User: The target is a bacterial protein of the PD-(D/E)XK nuclease superfamily, possibly a single domain of it. The site lies mostly on its strands and a short loop, and the binder is an antibody Fv.

Target sequence: MEDATSHGRIDMAVLHAGRVFLFEFKVVDRQATGQALRQIKDRGYADKYRARGEPIHLVGIEFGRAERNVVGFEVETLGG

Starting design: VH: EVQLVESGGGLVQPGGSLRLSCAASGFGLSIFGMNWVRQAPGKGLEWVSWIFGNLEPPYYADSVKGRFTISRDNAKNSLSLQMNSLRDEDTAVYYCARDAIIGEVSGMDVWGQGTTVTVSS VL: DIQMTQSPSSVSASVGDRVTITCRASQGIDKYLAWYQQKPGKAPKFLIYADDDLESGVPSRFSGSGSGTDFTLTISSLQPEDFATYYCLQTFFLPLTFGGGTKVEIK

How do the two meet?

Reply: Every structure and binding verdict here is a prediction from a computed interface, not a measurement. HC and LC mark the binder's heavy and light chains, numbered sequentially rather than by an antibody scheme.

HC I31, W50, F52 and I101 cover a hydrophobic strand surface that includes target F21, F23, I61, V70 and F73. HC D99 hydrogen bonds to target H16, while LC CDR3 meets the adjoining loop at target A17 and G18. This design is the first baseline, the running best against which each candidate is compared.

User: What does HC W50L do?

Reply: This candidate is predicted to bind more weakly, so the baseline stays. In CDR2, HC W50 rests against target H16 and F21. The leucine variant has no reliable modelled placement, but a smaller side chain probably cannot span those rings as the broad indole does.

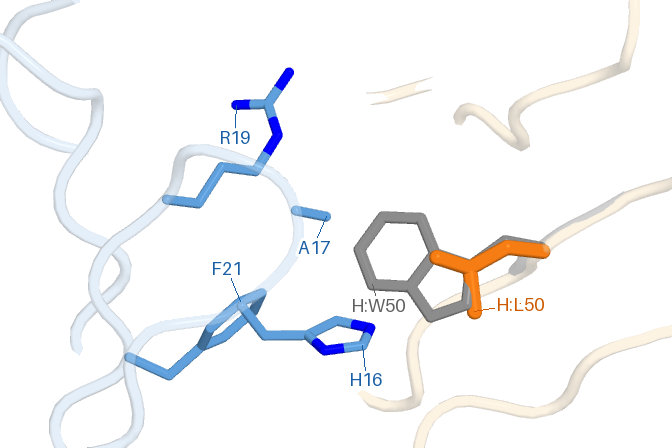
HC W50L is overlaid on the baseline pose, with the old side chain gray, the new one orange, and target H16, A17, R19 and F21 blue. Throughout, dashed lines are the polar contacts of just the one model drawn; the description keeps to bonds found in a majority of the models.

User: And HC N54M, in the same loop?

Reply: It is a poorer predicted binder and is dropped. HC N54 only grazes target V75, and with methionine the arrangement of the complex is uncertain. So faint an original contact does not explain the loss.

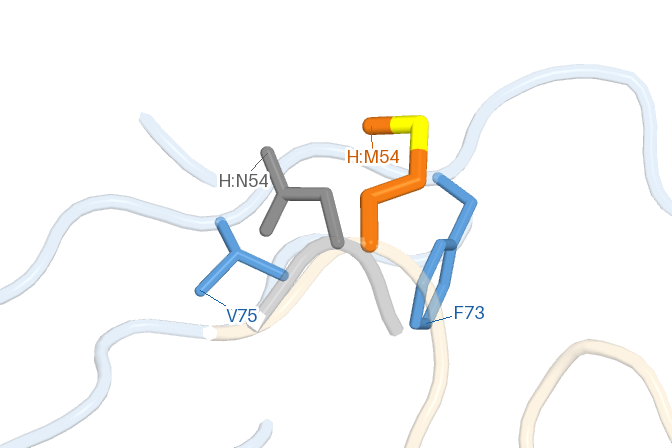
HC N54M is shown with target F73 and V75.

User: How does HC L55V + LC F93D fare?

Reply: Predicted binding is stronger, and both changes enter the baseline. HC L55 lies against target H57, whereas the shorter valine meets target V75. Nearby in CDR2, HC F52 gains packing against target H57 and V75, and HC E56 forms a salt bridge with target R19, although HC W50 loses its packing against target H16.

In CDR3, LC D93 brushes target A17 and G18 as the phenylalanine does, and also grazes target R19. Valine may let its neighbours settle closer, and aspartate may suit the positive arginine, but neither change can be credited alone.

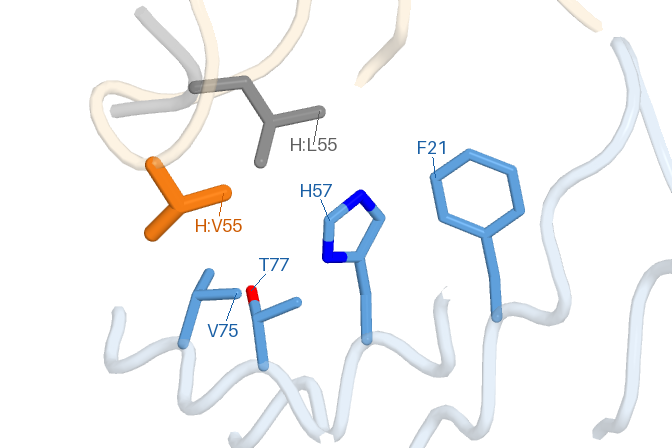
HC L55V is shown with target F21, H57, V75 and T77.

User: What about HC E104V + LC L96D?

Reply: The pair is far inferior by the score and is not kept. In the baseline's CDR3 loops, HC E104 lightly touches target A13 and L15, and LC L96 sits against target A17. The candidate cannot be placed with confidence. Burying a charge beside alanine's methyl group could be costly, though losing the glutamate may also matter.

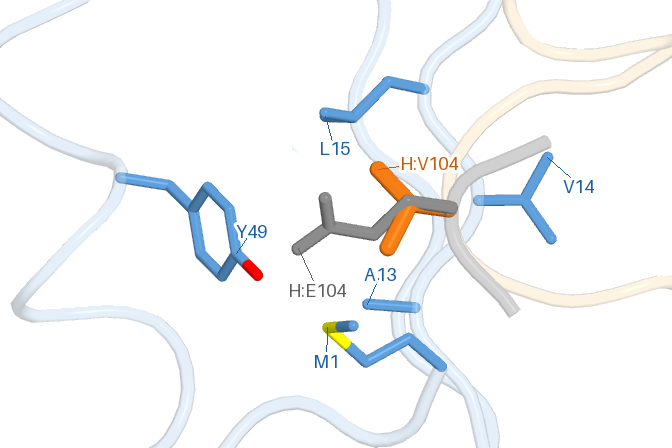
HC E104V is shown with target M1, A13, V14, L15 and Y49.

User: What happens with HC I102R?

Reply: It is predicted to bind far more tightly and becomes the baseline. Both isoleucine and arginine at this CDR3 position only skim target M12 and V14, while elsewhere HC F52 gains packing against target F73. The local contacts do not explain so large a gain. Perhaps a flexible, charged side chain suits a position so little buried against the target.

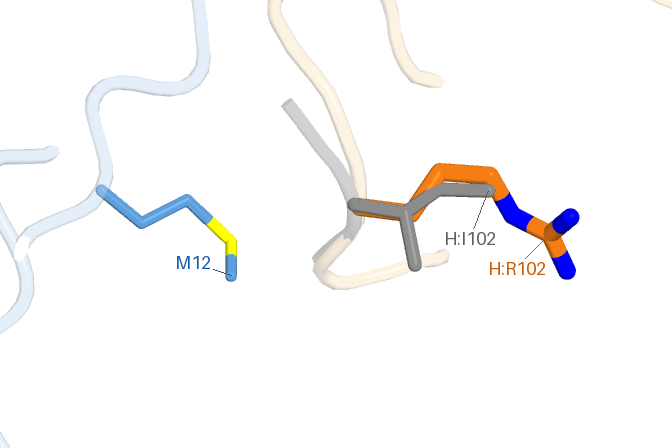
HC I102R is shown beside target M12.

User: And HC F32Y?

Reply: Predicted binding is about the same, so the baseline keeps phenylalanine. Neither ring at this CDR1 position makes a lasting contact with the target, which apparently offers the added hydroxyl no partner.

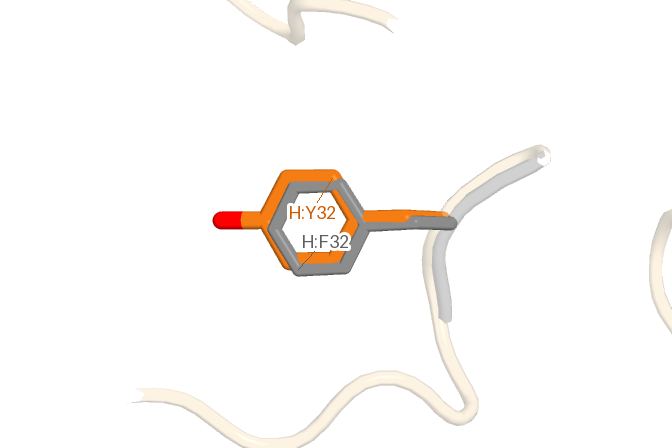
HC F32Y is shown with no target residue close enough to draw.

User: How does HC D99R compare?

Reply: It is a far poorer predicted binder, and aspartate stays. HC D99, in CDR3, both hydrogen bonds to target H16 and lies against it. Arginine yields no dependable model of the complex. It replaces a short hydrogen bond acceptor with a long, positive donor, which probably disrupts the fit around the histidine.

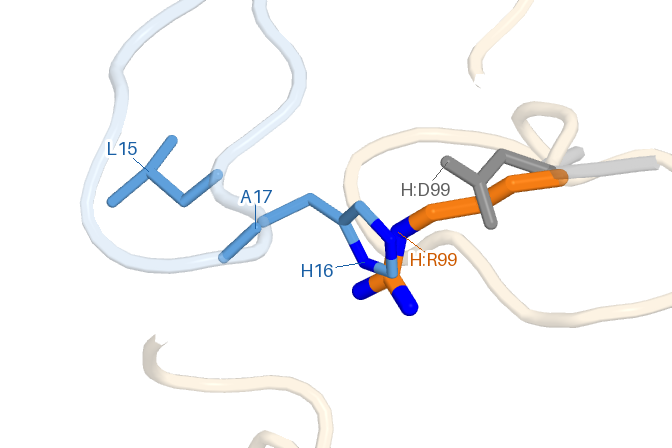
HC D99R is overlaid on the baseline pose with target L15, H16 and A17.

User: What does HC R102L do?

Reply: Predicted binding is weaker, so arginine remains. Leucine keeps the glancing contact with target M12 but lacks the one with target V14. Isoleucine touches both and also trails arginine, so side chain polarity seems a likelier cause than that small loss.

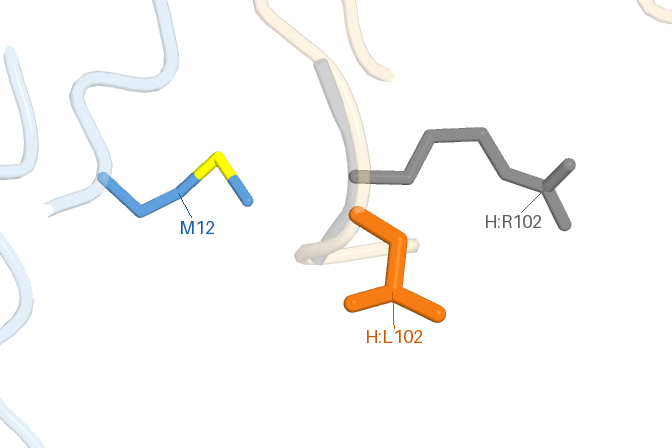
HC R102L is shown beside target M12.

User: And HC R102Y?

Reply: This candidate is also inferior by the score and is set aside. Tyrosine skims only target M12. LC Y32 gains a hydrogen bond to target R52, while HC F52 loses its packing against target F73. Arginine thus outranks aliphatic and aromatic alternatives, which suggests that its charge or flexibility helps, although it shows no salt bridge to the target.

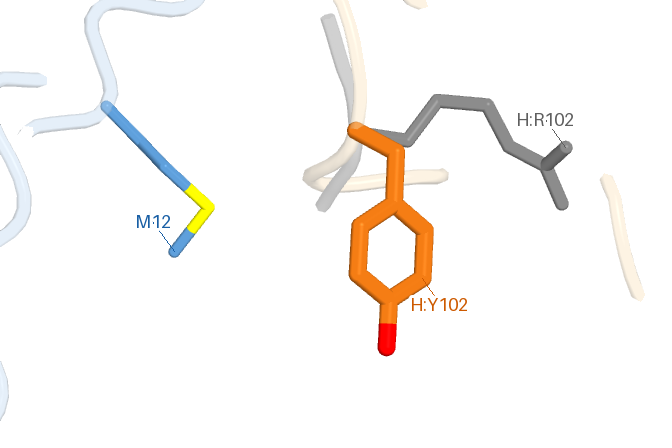
HC R102Y is shown beside target M12.

User: What comes of LC F92M?

Reply: It is about level by the score, leaving the baseline as it is. Either residue at this CDR3 position forms a hydrogen bond from its backbone to that of target G18. A main chain contact plausibly explains why the side chains can be exchanged.

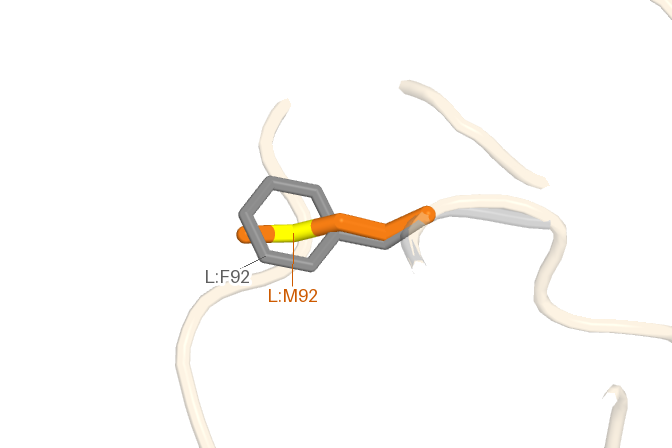
LC F92M is shown with no target residue near enough to draw.

User: How about LC L94R?

Reply: It is predicted to bind far more weakly and is dropped. LC L94, also in CDR3, nestles against target A17, while the arginine variant has no trustworthy placement. A long, charged side chain probably fits poorly against this small nonpolar residue, and nearby target R19 may repel it.

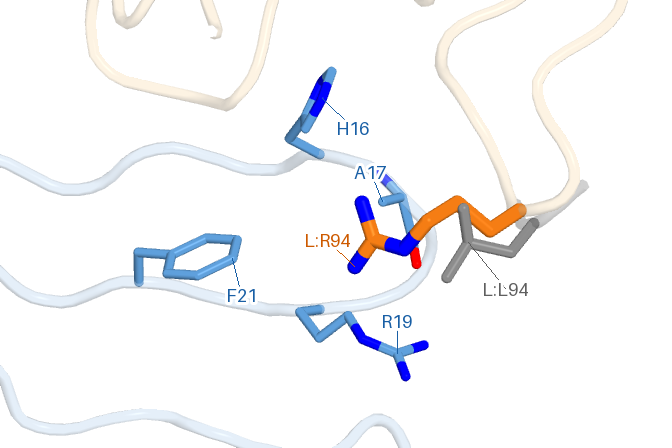
LC L94R is overlaid on the baseline pose with target H16, A17, R19 and F21.

User: What does HC G28T do?

Reply: It is a better predicted binder and becomes the baseline. Glycine at this CDR1 position has no persistent contact with the target. Threonine hydrogen bonds to target N69 and rests against target V70. With both a hydroxyl and a methyl group, it appears well matched to a spot where polar and nonpolar residues adjoin.

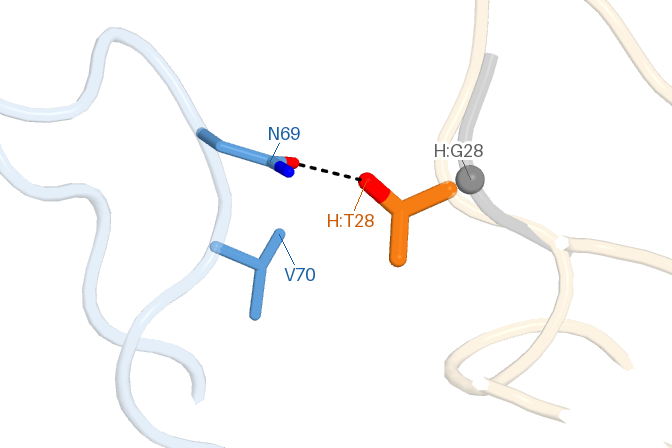
HC G28T is shown with target N69 and V70.

User: And HC V55Q + HC I101Y?

Reply: Predicted binding is far weaker, so neither change is kept. HC Q55 retains valine's packing against target V75 and adds a hydrogen bond to that residue's backbone. In CDR3, HC Y101 meets target M12 and F23 just as isoleucine does. These contacts do not account for the drop. Crowding by tyrosine or burial of polar groups could contribute, but the two changes cannot be separated.

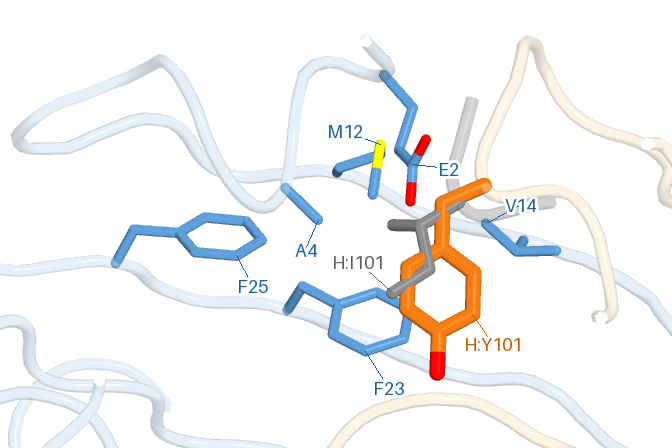
HC I101Y is shown with target residues including M12, V14, F23 and F25.

User: How does HC F52Y + HC I101A fare?

Reply: It is far inferior by the score, and the baseline holds. HC F52 lies among target F21, H57, F73 and V75, and HC I101 covers target M12 and F23. With both changed, the binding geometry is uncertain. Tyrosine may bury an unpaired hydroxyl and alanine may leave a gap, so either or both could be responsible.

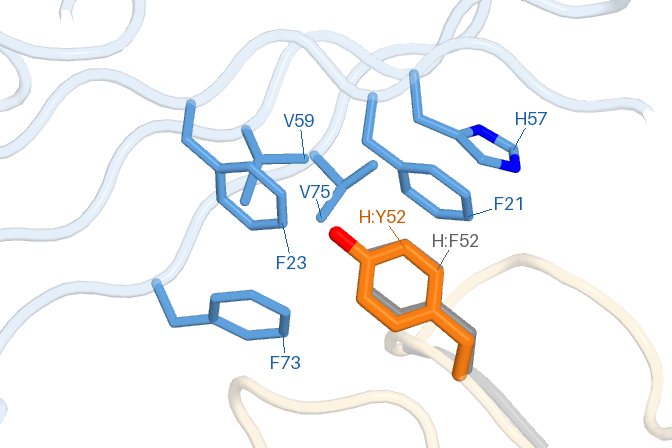
HC F52Y is overlaid on the baseline pose with target F21, F23, H57, V59, F73 and V75.

User: What about HC S106A?

Reply: Predicted binding is essentially unchanged, and serine stays. Both residues at this CDR3 position sit against target H16. The serine hydrogen bonds to that histidine in the starting design but not in the current baseline, so its hydroxyl seems dispensable here.

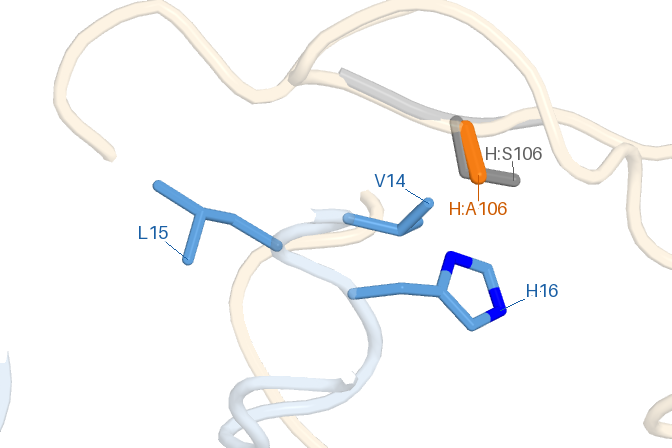
HC S106A is shown with target V14, L15 and H16.

User: And LC Y32V?

Reply: It is a comparable predicted binder, so the baseline keeps tyrosine. Valine at this CDR1 position still contacts target L15 but loses the hydrogen bond to target R52. Elsewhere, HC W50 gains packing against target A17, as does HC I101 against target F25. HC E104 gives up packing against target L15 and gains a backbone hydrogen bond with target A13. These shifts may roughly cancel.

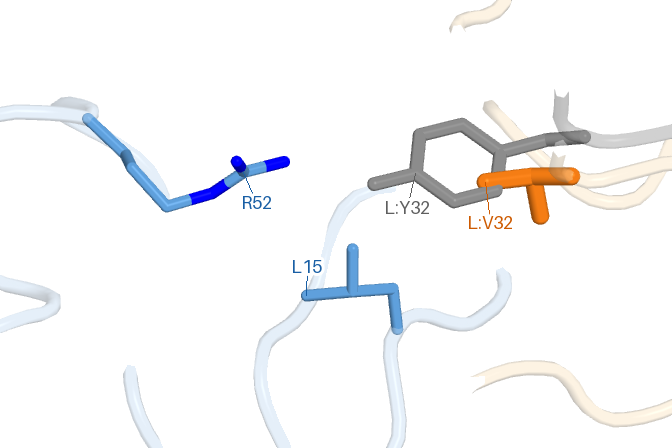
LC Y32V is shown with target L15 and R52.

User: What happens with LC L94Y?

Reply: The candidate is predicted to bind far more weakly and is not kept. Tyrosine meets target A17 as leucine does, but HC D99 loses its hydrogen bond to target H16. Packing is also lost between HC W50 and target R19, and between HC F52 and target H57. Since arginine also fares badly here, larger side chains may push the target's loop out of position.

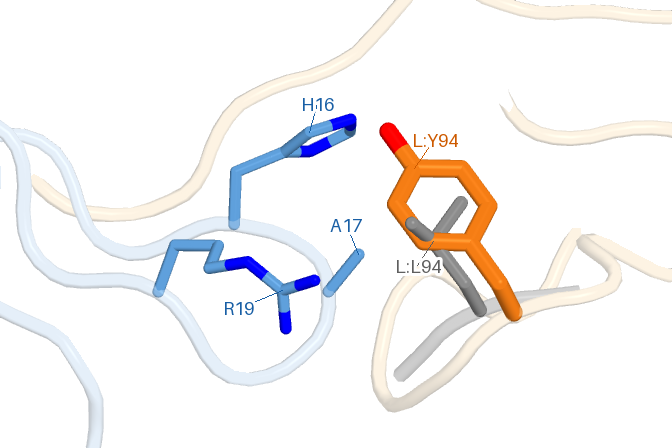
LC L94Y is shown with target H16, A17 and R19.

User: Which design is best overall?

Reply: The baseline carrying HC G28T + HC L55V + HC I102R + LC F93D ranks highest. It is predicted to bind far more tightly than the start, and its interface is modelled with confidence.

Final design: VH: EVQLVESGGGLVQPGGSLRLSCAASGFTLSIFGMNWVRQAPGKGLEWVSWIFGNVEPPYYADSVKGRFTISRDNAKNSLSLQMNSLRDEDTAVYYCARDAIRGEVSGMDVWGQGTTVTVSS VL: DIQMTQSPSSVSASVGDRVTITCRASQGIDKYLAWYQQKPGKAPKFLIYADDDLESGVPSRFSGSGSGTDFTLTISSLQPEDFATYYCLQTFDLPLTFGGGTKVEIK

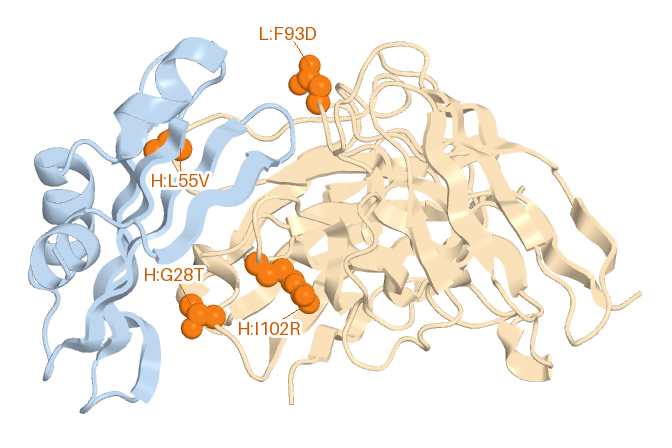
The whole final complex is shown with the target pale blue, the binder pale orange, and side chains that differ from the start as orange spheres.

User: What does this target want from a binder?

Reply: The predictions favor hydrophobic cover over the target's strands, with aromatic HC W50 and F52 and aliphatic HC I31, V55 and I101. They pair this with specific polar contacts: HC D99 with target H16, HC E56 with target R19, and HC T28 with target N69. Arginine is preferred at HC 102 despite little direct contact.

At the target's loop, they favor leucines at LC 94 and 96 against target A17, with backbone hydrogen bonds from LC T91 and F92. HC F32Y, HC S106A, LC Y32V and LC F92M are each tolerated.

The predictions argue against leucine at HC 50, methionine at HC 54, arginine at HC 99, hydrophobic residues at HC 102 and extra bulk at LC 94. They also disfavor HC E104V + LC L96D, HC V55Q + HC I101Y and HC F52Y + HC I101A, though that evidence applies only to the pairs.